# Designing a minibinder for ribosomal protein bL21

The target was bL21, a protein of the large ribosomal subunit, from Chloroflexota; the sequence used may represent a single domain. The site combined strands bearing hydrophobic and polar side chains with neighbouring loops.

Target sequence: MEYAIIQTGGKQYRVQPGDLITVEKLEGDEGSTVELDQVLLIAKDSNVSIGQPMVQGAKVVAEVAQQGRADKVIVFKYKPKTRYHVKNGHRQSVTKLSIKQIVAEGESPQAPKRRKRATNGA

Starting 68-residue minibinder: PPEPRSLRFGAAVTEEELRELERLVRSNPDYPEYYRQLQQFLRALEEGINVEVVRFILREMLEELRQQ

Structure prediction before any mutation:
């Protein structure tokens, strides 16, 4: 079992290889690789690396799955003094990341391991 | 299904919940690595290292094992 806790955009996320997460906007075209180097913790099998506050030399390799905006957030606020009602749509720029690999300190990023099929054509 | 949200640090695990977690980890053959992880997390709490992150993880482990 393998997961990490990362920090990006001032927020923290628990991630595993294969996860899809939505974070504050990061630069990168869809399909490009992003390395998230603010790692708070890595758990791998029976061992953990706990940052103080960050795990040195660690990173999470992700692929940009989508660049977009979050769904609108409707804020309804009742102000008794003025009987004022406010409805706002607000969409923040976000990036969907497909988590590919967790890299501990001193390790090189690995190419994704795939079972080779002799018939993998084209 | 809803997308995963960012973490919320603040759902502390109680002493009773830690004891339950330890029992569940010991009795769950599908997650043998959790026992060693749990000991490392408990040491981090004792030493005051990254306590909010560790407490979140312990909460997640407890909820996961309760579903088993």
């Amino acid at each position: 079992m393998e997961y990490a806790i990362i920090q990006t955009g001032g927020k923290q996320y628990r991630v595993q290889p294969g996860d899809l997460i939505t974070v504050e906007k990061l630069e990168g075209d869809e399909g490009s690789t992003v390395e998230l180097d603010q790692v708070l913790l890595i758990a791998k099998d029976s061992n953990v690396s706990i940052g103080q506050p960050m795990v040195q030399g660690a990173k999470v390799v992700a692929e940009v799955a989508q660049q977009g905006r979050a769904d609108k957030v409707i804020v309804f606020k009742y102000k008794p003094k003025t009987r004022y009602h406010v409805k706002n749509g607000h969409r923040q720029s976000v990036t969907k990341l497909s988590i590919k690999q967790i890299v501990a300190e001193g390790e090189s990023p690995q190419a994704p391991k795939r079972r080779k099929r002799a018939t993998n054509g084209a | 299904p809803p997308e995963p949200r960012s973490l919320r640090f603040g759902a502390a695990v109680t002493e009773e919940e830690l004891r339950e977690l330890e029992r569940l980890v010991r009795s769950n053959p599908d997650y043998p690595e959790y026992y060693r992880q749990l000991q490392q997390f408990l040491r981090a709490l004792e030493e005051g290292i990254n306590v909010e992150v560790v407490r979140f993880i312990l909460r997640e482990m407890l909820e996961e094992l309760r579903q088993q």

All structures and outcomes described here were computed, not measured. Each design was compared with the working design, the best up to that point. Mutations always refer to the binder.

## E33R+F41M

In binder helix 2, Glu33 lay against target Asp45 and Ser46, and Phe41 against target Val48 and Ile50. Computed binding went down, and no reliable pose emerged. Losing the aromatic ring may have outweighed any benefit of placing a positive charge near Asp45.

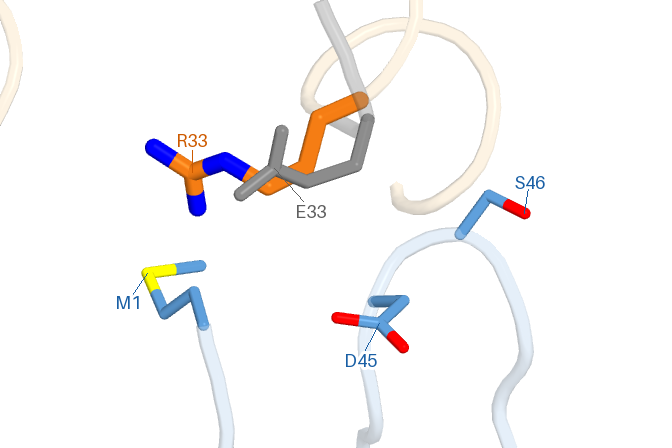
E33R overlaid on the earlier pose near target Met1, Asp45 and Ser46, with the old side chain gray, the new orange and target residues blue. Dashes in these pictures mark polar contacts in a single prediction; only those that persist from model to model count as bonds in the text.

## L7N

Leu7, in the binder's N-terminal loop, touched target Ile5, Gln12, Tyr13 and Arg14 and shared a backbone hydrogen bond with Gln12. Predicted binding was essentially unchanged, and the mutation was not kept. Asn7 held no steady contact, but gains elsewhere, including a hydrogen bond from binder Gln37 to target Tyr3, may have compensated.

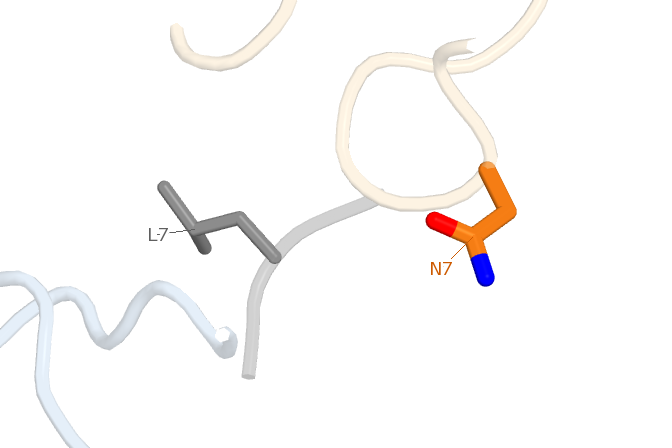
L7N, with the old binder overlaid on the new pose and no target residue near enough to draw.

## N50F+I57W

The binder's loop residue Asn50 hydrogen-bonded to the backbone of target Leu40, Gly51 and Pro53, while Ile57 in helix 3 rested on target Tyr3, Ile5 and Leu41. The pair was predicted to weaken binding greatly, leaving no dependable pose. Phenylalanine's side chain cannot make those bonds, and tryptophan may have been too bulky.

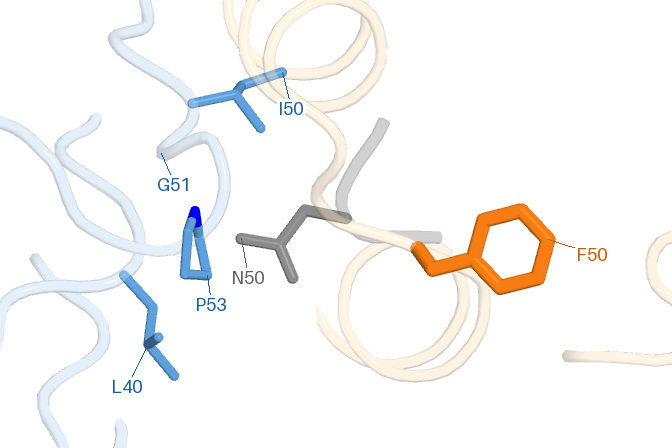
N50F overlaid on the earlier pose, with target Leu40, Ile50, Gly51 and Pro53.

## F41I+F56L+I57M

Binder Phe41 covered target Val48 and Ile50; in helix 3, Phe56 met target Arg14 and Ile57 met target Tyr3, Ile5 and Leu41. This design underperformed badly in silico and could not be placed confidently. All three replacements were hydrophobic, suggesting that shape mattered too.

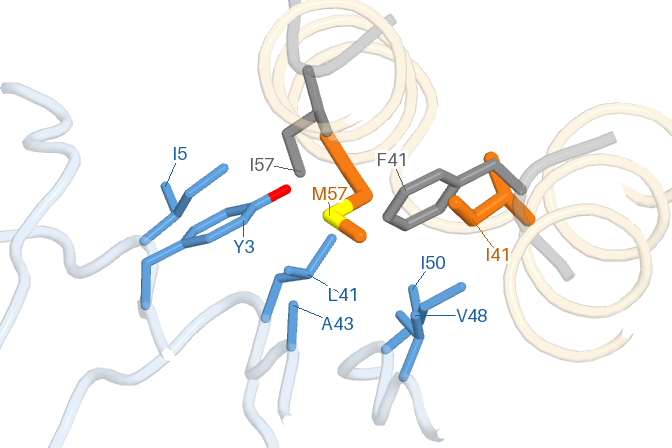
I57M and F41I among target Tyr3, Ile5, Leu41, Val48 and Ile50.

## L7I

Binder Leu7, lying across target Ile5, Gln12, Tyr13 and Arg14, was exchanged for its isomer. Computed binding went up sharply, and this became the working design. Ile7 kept the backbone bond to Gln12 and all the packing except that on Arg14. The contacts do not explain the gain, though a β-branched residue may favor the extended backbone needed to pair with a strand.

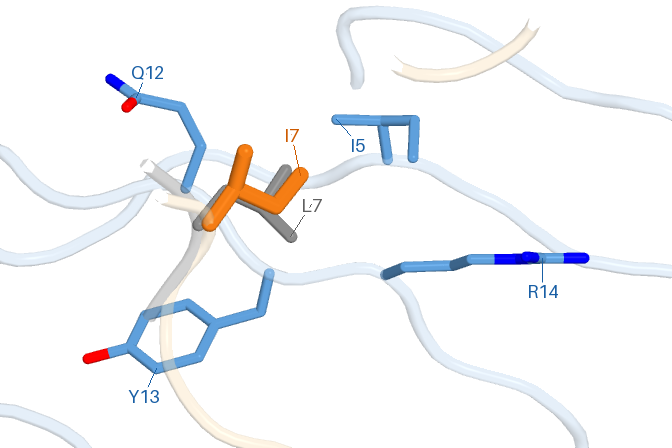
L7I beside target Ile5, Gln12, Tyr13 and Arg14.

## E33R+Y34F+F41M

In binder helix 2, Glu33 touched target Asp45 and Ser46, Tyr34 had no steady partner, and Phe41 now reached target Leu41, Val48 and Ile50. The combination was predicted to weaken binding. Arg33 kept the same neighbours and Phe34 remained unengaged, but Met41 only grazed Ile50, making lost hydrophobic packing the likeliest cause.

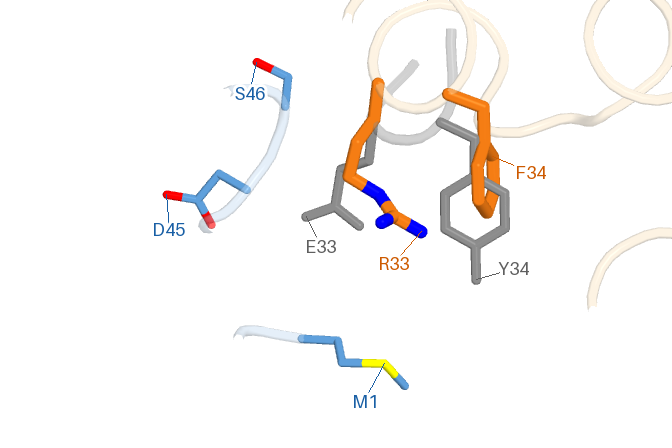
E33R and Y34F near target Met1, Asp45 and Ser46.

## S6M+V53W

The binder's loop residue Ser6 lay against target Lys11 and Tyr13, and Val53 in helix 3 against target Ile5, Leu40 and Leu41. Computed binding went down steeply, with no trustworthy pose. Tryptophan plausibly overfilled the space that valine occupied, although Met6 may have contributed.

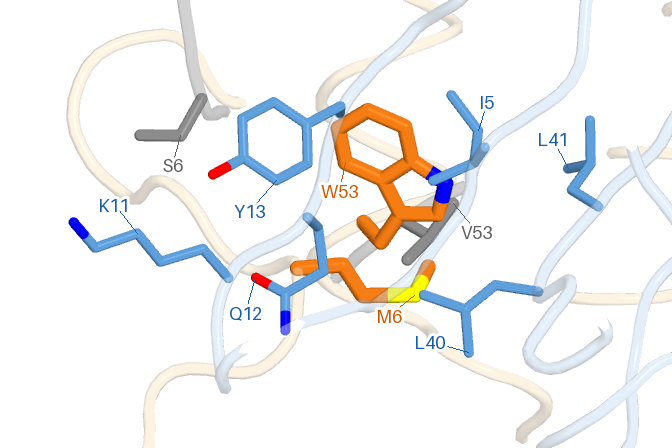
V53W and S6M overlaid on the earlier pose, with target Ile5, Lys11, Tyr13, Leu40 and Leu41.

## F41M+I49R+E60V

Binder Phe41 contacted target Leu41, Val48 and Ile50, the loop residue Ile49 touched target Gln52, and Glu60 in helix 3 formed a salt bridge with target Arg14. The design underperformed in silico. Arg49 added a hydrogen bond to the Ile50 backbone, but Met41 reached only Val48 and Val60 merely leaned on Arg14. Those losses probably outweighed the new bond.

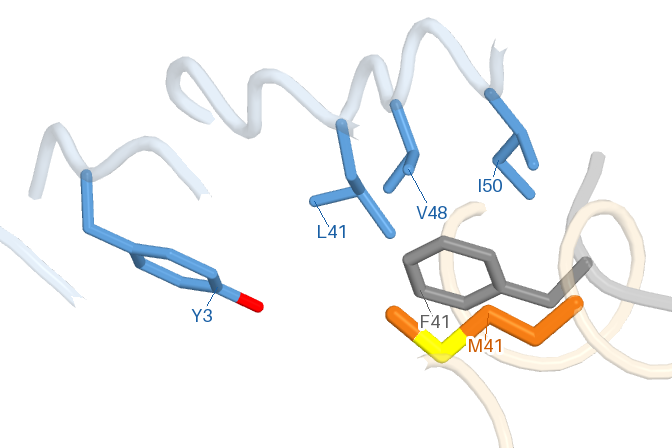
F41M with target Tyr3, Leu41, Val48 and Ile50.

## E3I+I7W

In the binder's N-terminal loop, Glu3 touched target Leu20 and Ile21 and hydrogen-bonded to Thr22, while Ile7 engaged target Ile5, Gln12 and Tyr13. Computed binding went down. Neither new residue held a steady contact, and binder Pro4 and Ser6 lost packing too, suggesting that the loop had come away from the target.

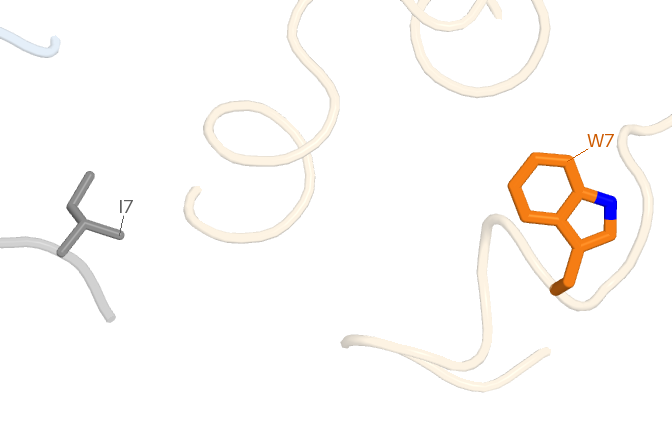
I7W, with the old binder overlaid on the new pose and no target residue within drawing range.

## N50S

Binder Asn50, which bonded to the backbone of target Leu40, Gly51 and Pro53, was changed alone. The mutation was predicted to weaken binding severely, and the pose became uncertain. Serine is polar but probably too short, with too few bonding groups, to replace the amide.

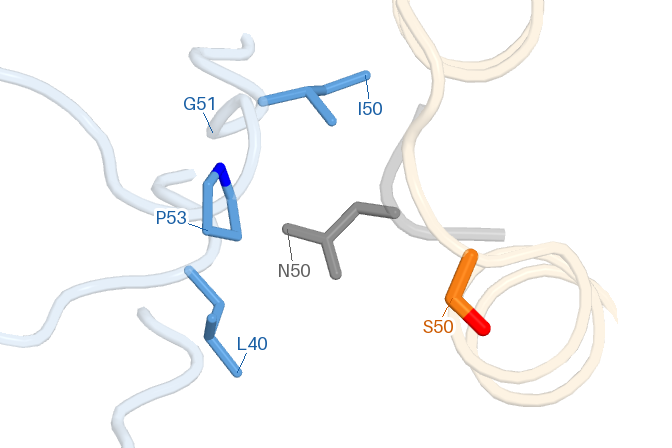
N50S overlaid on the earlier pose beside target Leu40, Ile50, Gly51 and Pro53.

## R36P

Arg36 in binder helix 2 rested on target Ser46. Computed binding held about level, and the working design stayed as it was. Pro36 still touched Ser46, so the long, charged side chain seemed dispensable, and proline's usual cost in a helix was not evident.

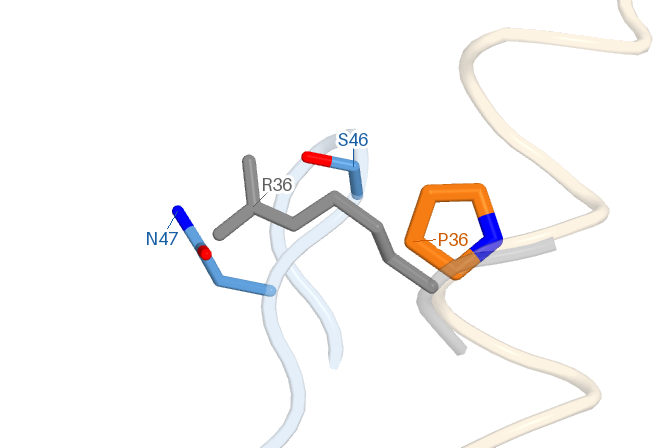
R36P next to target Ser46 and Asn47.

## S6P+F9Y

In the binder's N-terminal loop, Ser6 touched target Lys11 and Tyr13, and Phe9 touched target Gln12. The pair outperformed the working design in silico and was carried forward. Pro6 kept serine's contacts, Tyr9 hydrogen-bonded to Gln12, and binder Glu3 gained a salt bridge to target Lys96. The new hydroxyl, a stiffer loop or both may have helped.

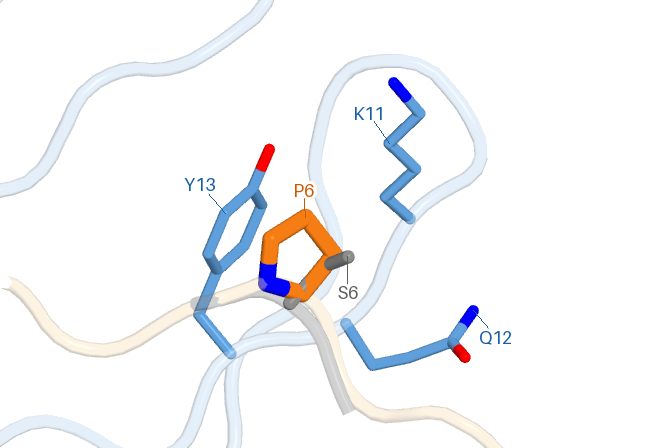
S6P against target Lys11, Gln12 and Tyr13.

## P1G+P4G+I49R

Among these binder loop residues, Pro1 had no steady partner, Pro4 touched target Asp19 and Ile21, and Ile49 touched target Gln52. Together the mutations were predicted to strengthen binding, and all three were kept. Arg49 retained Gln52 while adding packing on target Ile50 and a hydrogen bond to its backbone. Gly1 stayed free, Gly4 only brushed the target, and binder Glu3 lost contacts. Arginine is thus a plausible contributor, though it was never tested alone.

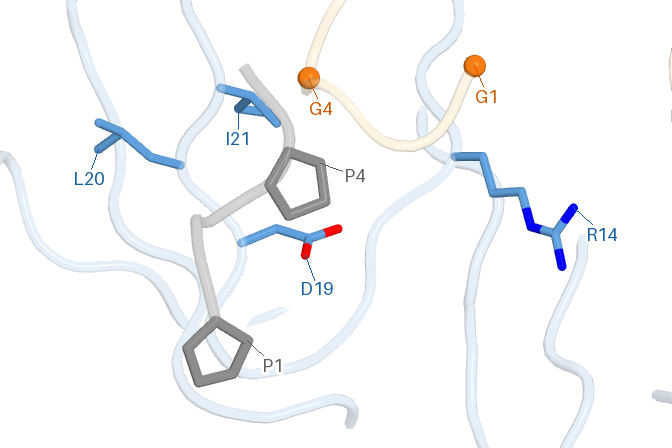
P4G and P1G, with target Arg14, Asp19, Leu20 and Ile21.

## Y31F+E60V

The binder's loop residue Tyr31 made no lasting contact, whereas Glu60 paired with target Arg14. Computed binding went down. Phe31 was equally unengaged and Val60 scarcely reached Arg14, which pointed to the lost salt bridge.

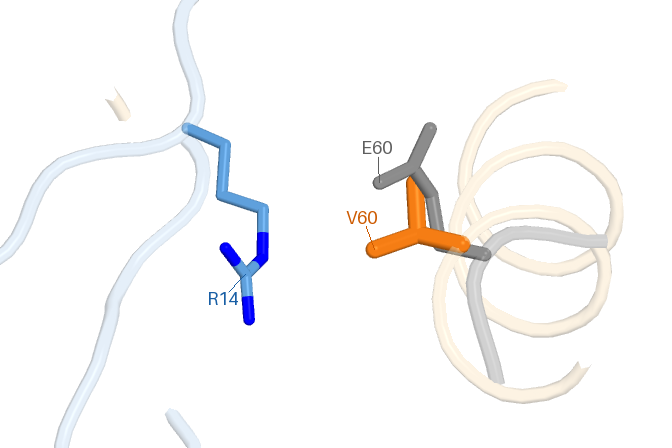
E60V near target Arg14.

## E60V

Binder Glu60, the partner of target Arg14, was next replaced on its own. The design underperformed in silico, showing that this mutation sufficed for a loss. Val60 again made only glancing contact, and a short, neutral side chain presumably could not make up for the charge pair.

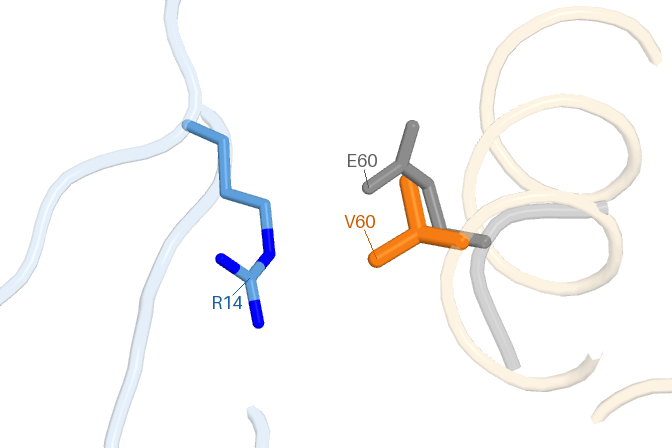
The single mutation E60V with target Arg14.

## I57A

Ile57 in binder helix 3 sat on target Tyr3, Ile5 and Leu41. Computed binding went down sharply. Ala57 only skimmed Tyr3 and Leu41, probably leaving this hydrophobic patch poorly covered.

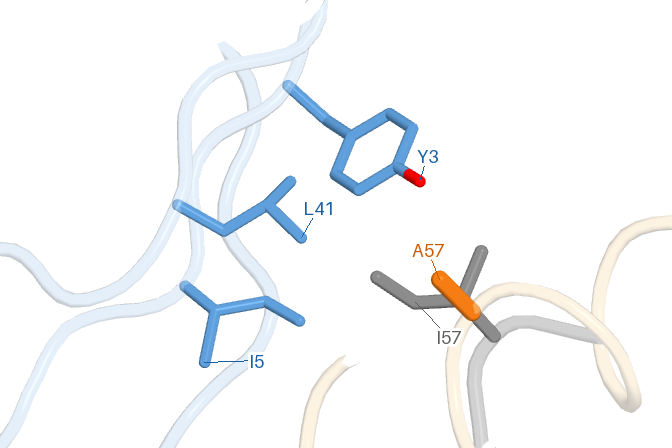
I57A facing target Tyr3, Ile5 and Leu41.

## The final design

The best design carried P1G+P4G+S6P+L7I+F9Y+I49R. It far outperformed the starting design in silico, with a confidently predicted interface.

Final sequence: GPEGRPIRYGAAVTEEELRELERLVRSNPDYPEYYRQLQQFLRALEEGRNVEVVRFILREMLEELRQQ

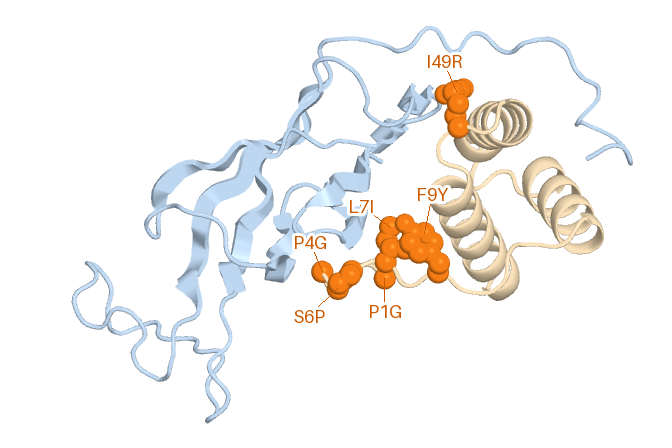
The final complex, with the target pale blue, the binder pale orange and side chains that differ from the start as orange spheres.

## What this target wants from a binder

The predictions favored well-fitted hydrophobic side chains: binder Ile57 on target Tyr3, Ile5 and Leu41 and, judging only from combined mutations, a compact Val53 on target Ile5 and an aromatic Phe41 on target Val48 and Ile50. Around these they favored two polar anchors, binder Asn50 bonding to the target backbone and Glu60 pairing with target Arg14.

Along the target strand bearing Gln12, isoleucine was the best residue tried at binder position 7, and Pro6 and Tyr9 helped as a pair. Binder Arg49, bonding to the backbone of target Ile50, was favored together with Gly1 and Gly4.

The predictions argued against shrinking binder Asn50 or Ile57 and against replacing Glu60 with valine. They also disfavored every combination that removed the Phe41 ring or put tryptophan at binder position 7, 53 or 57.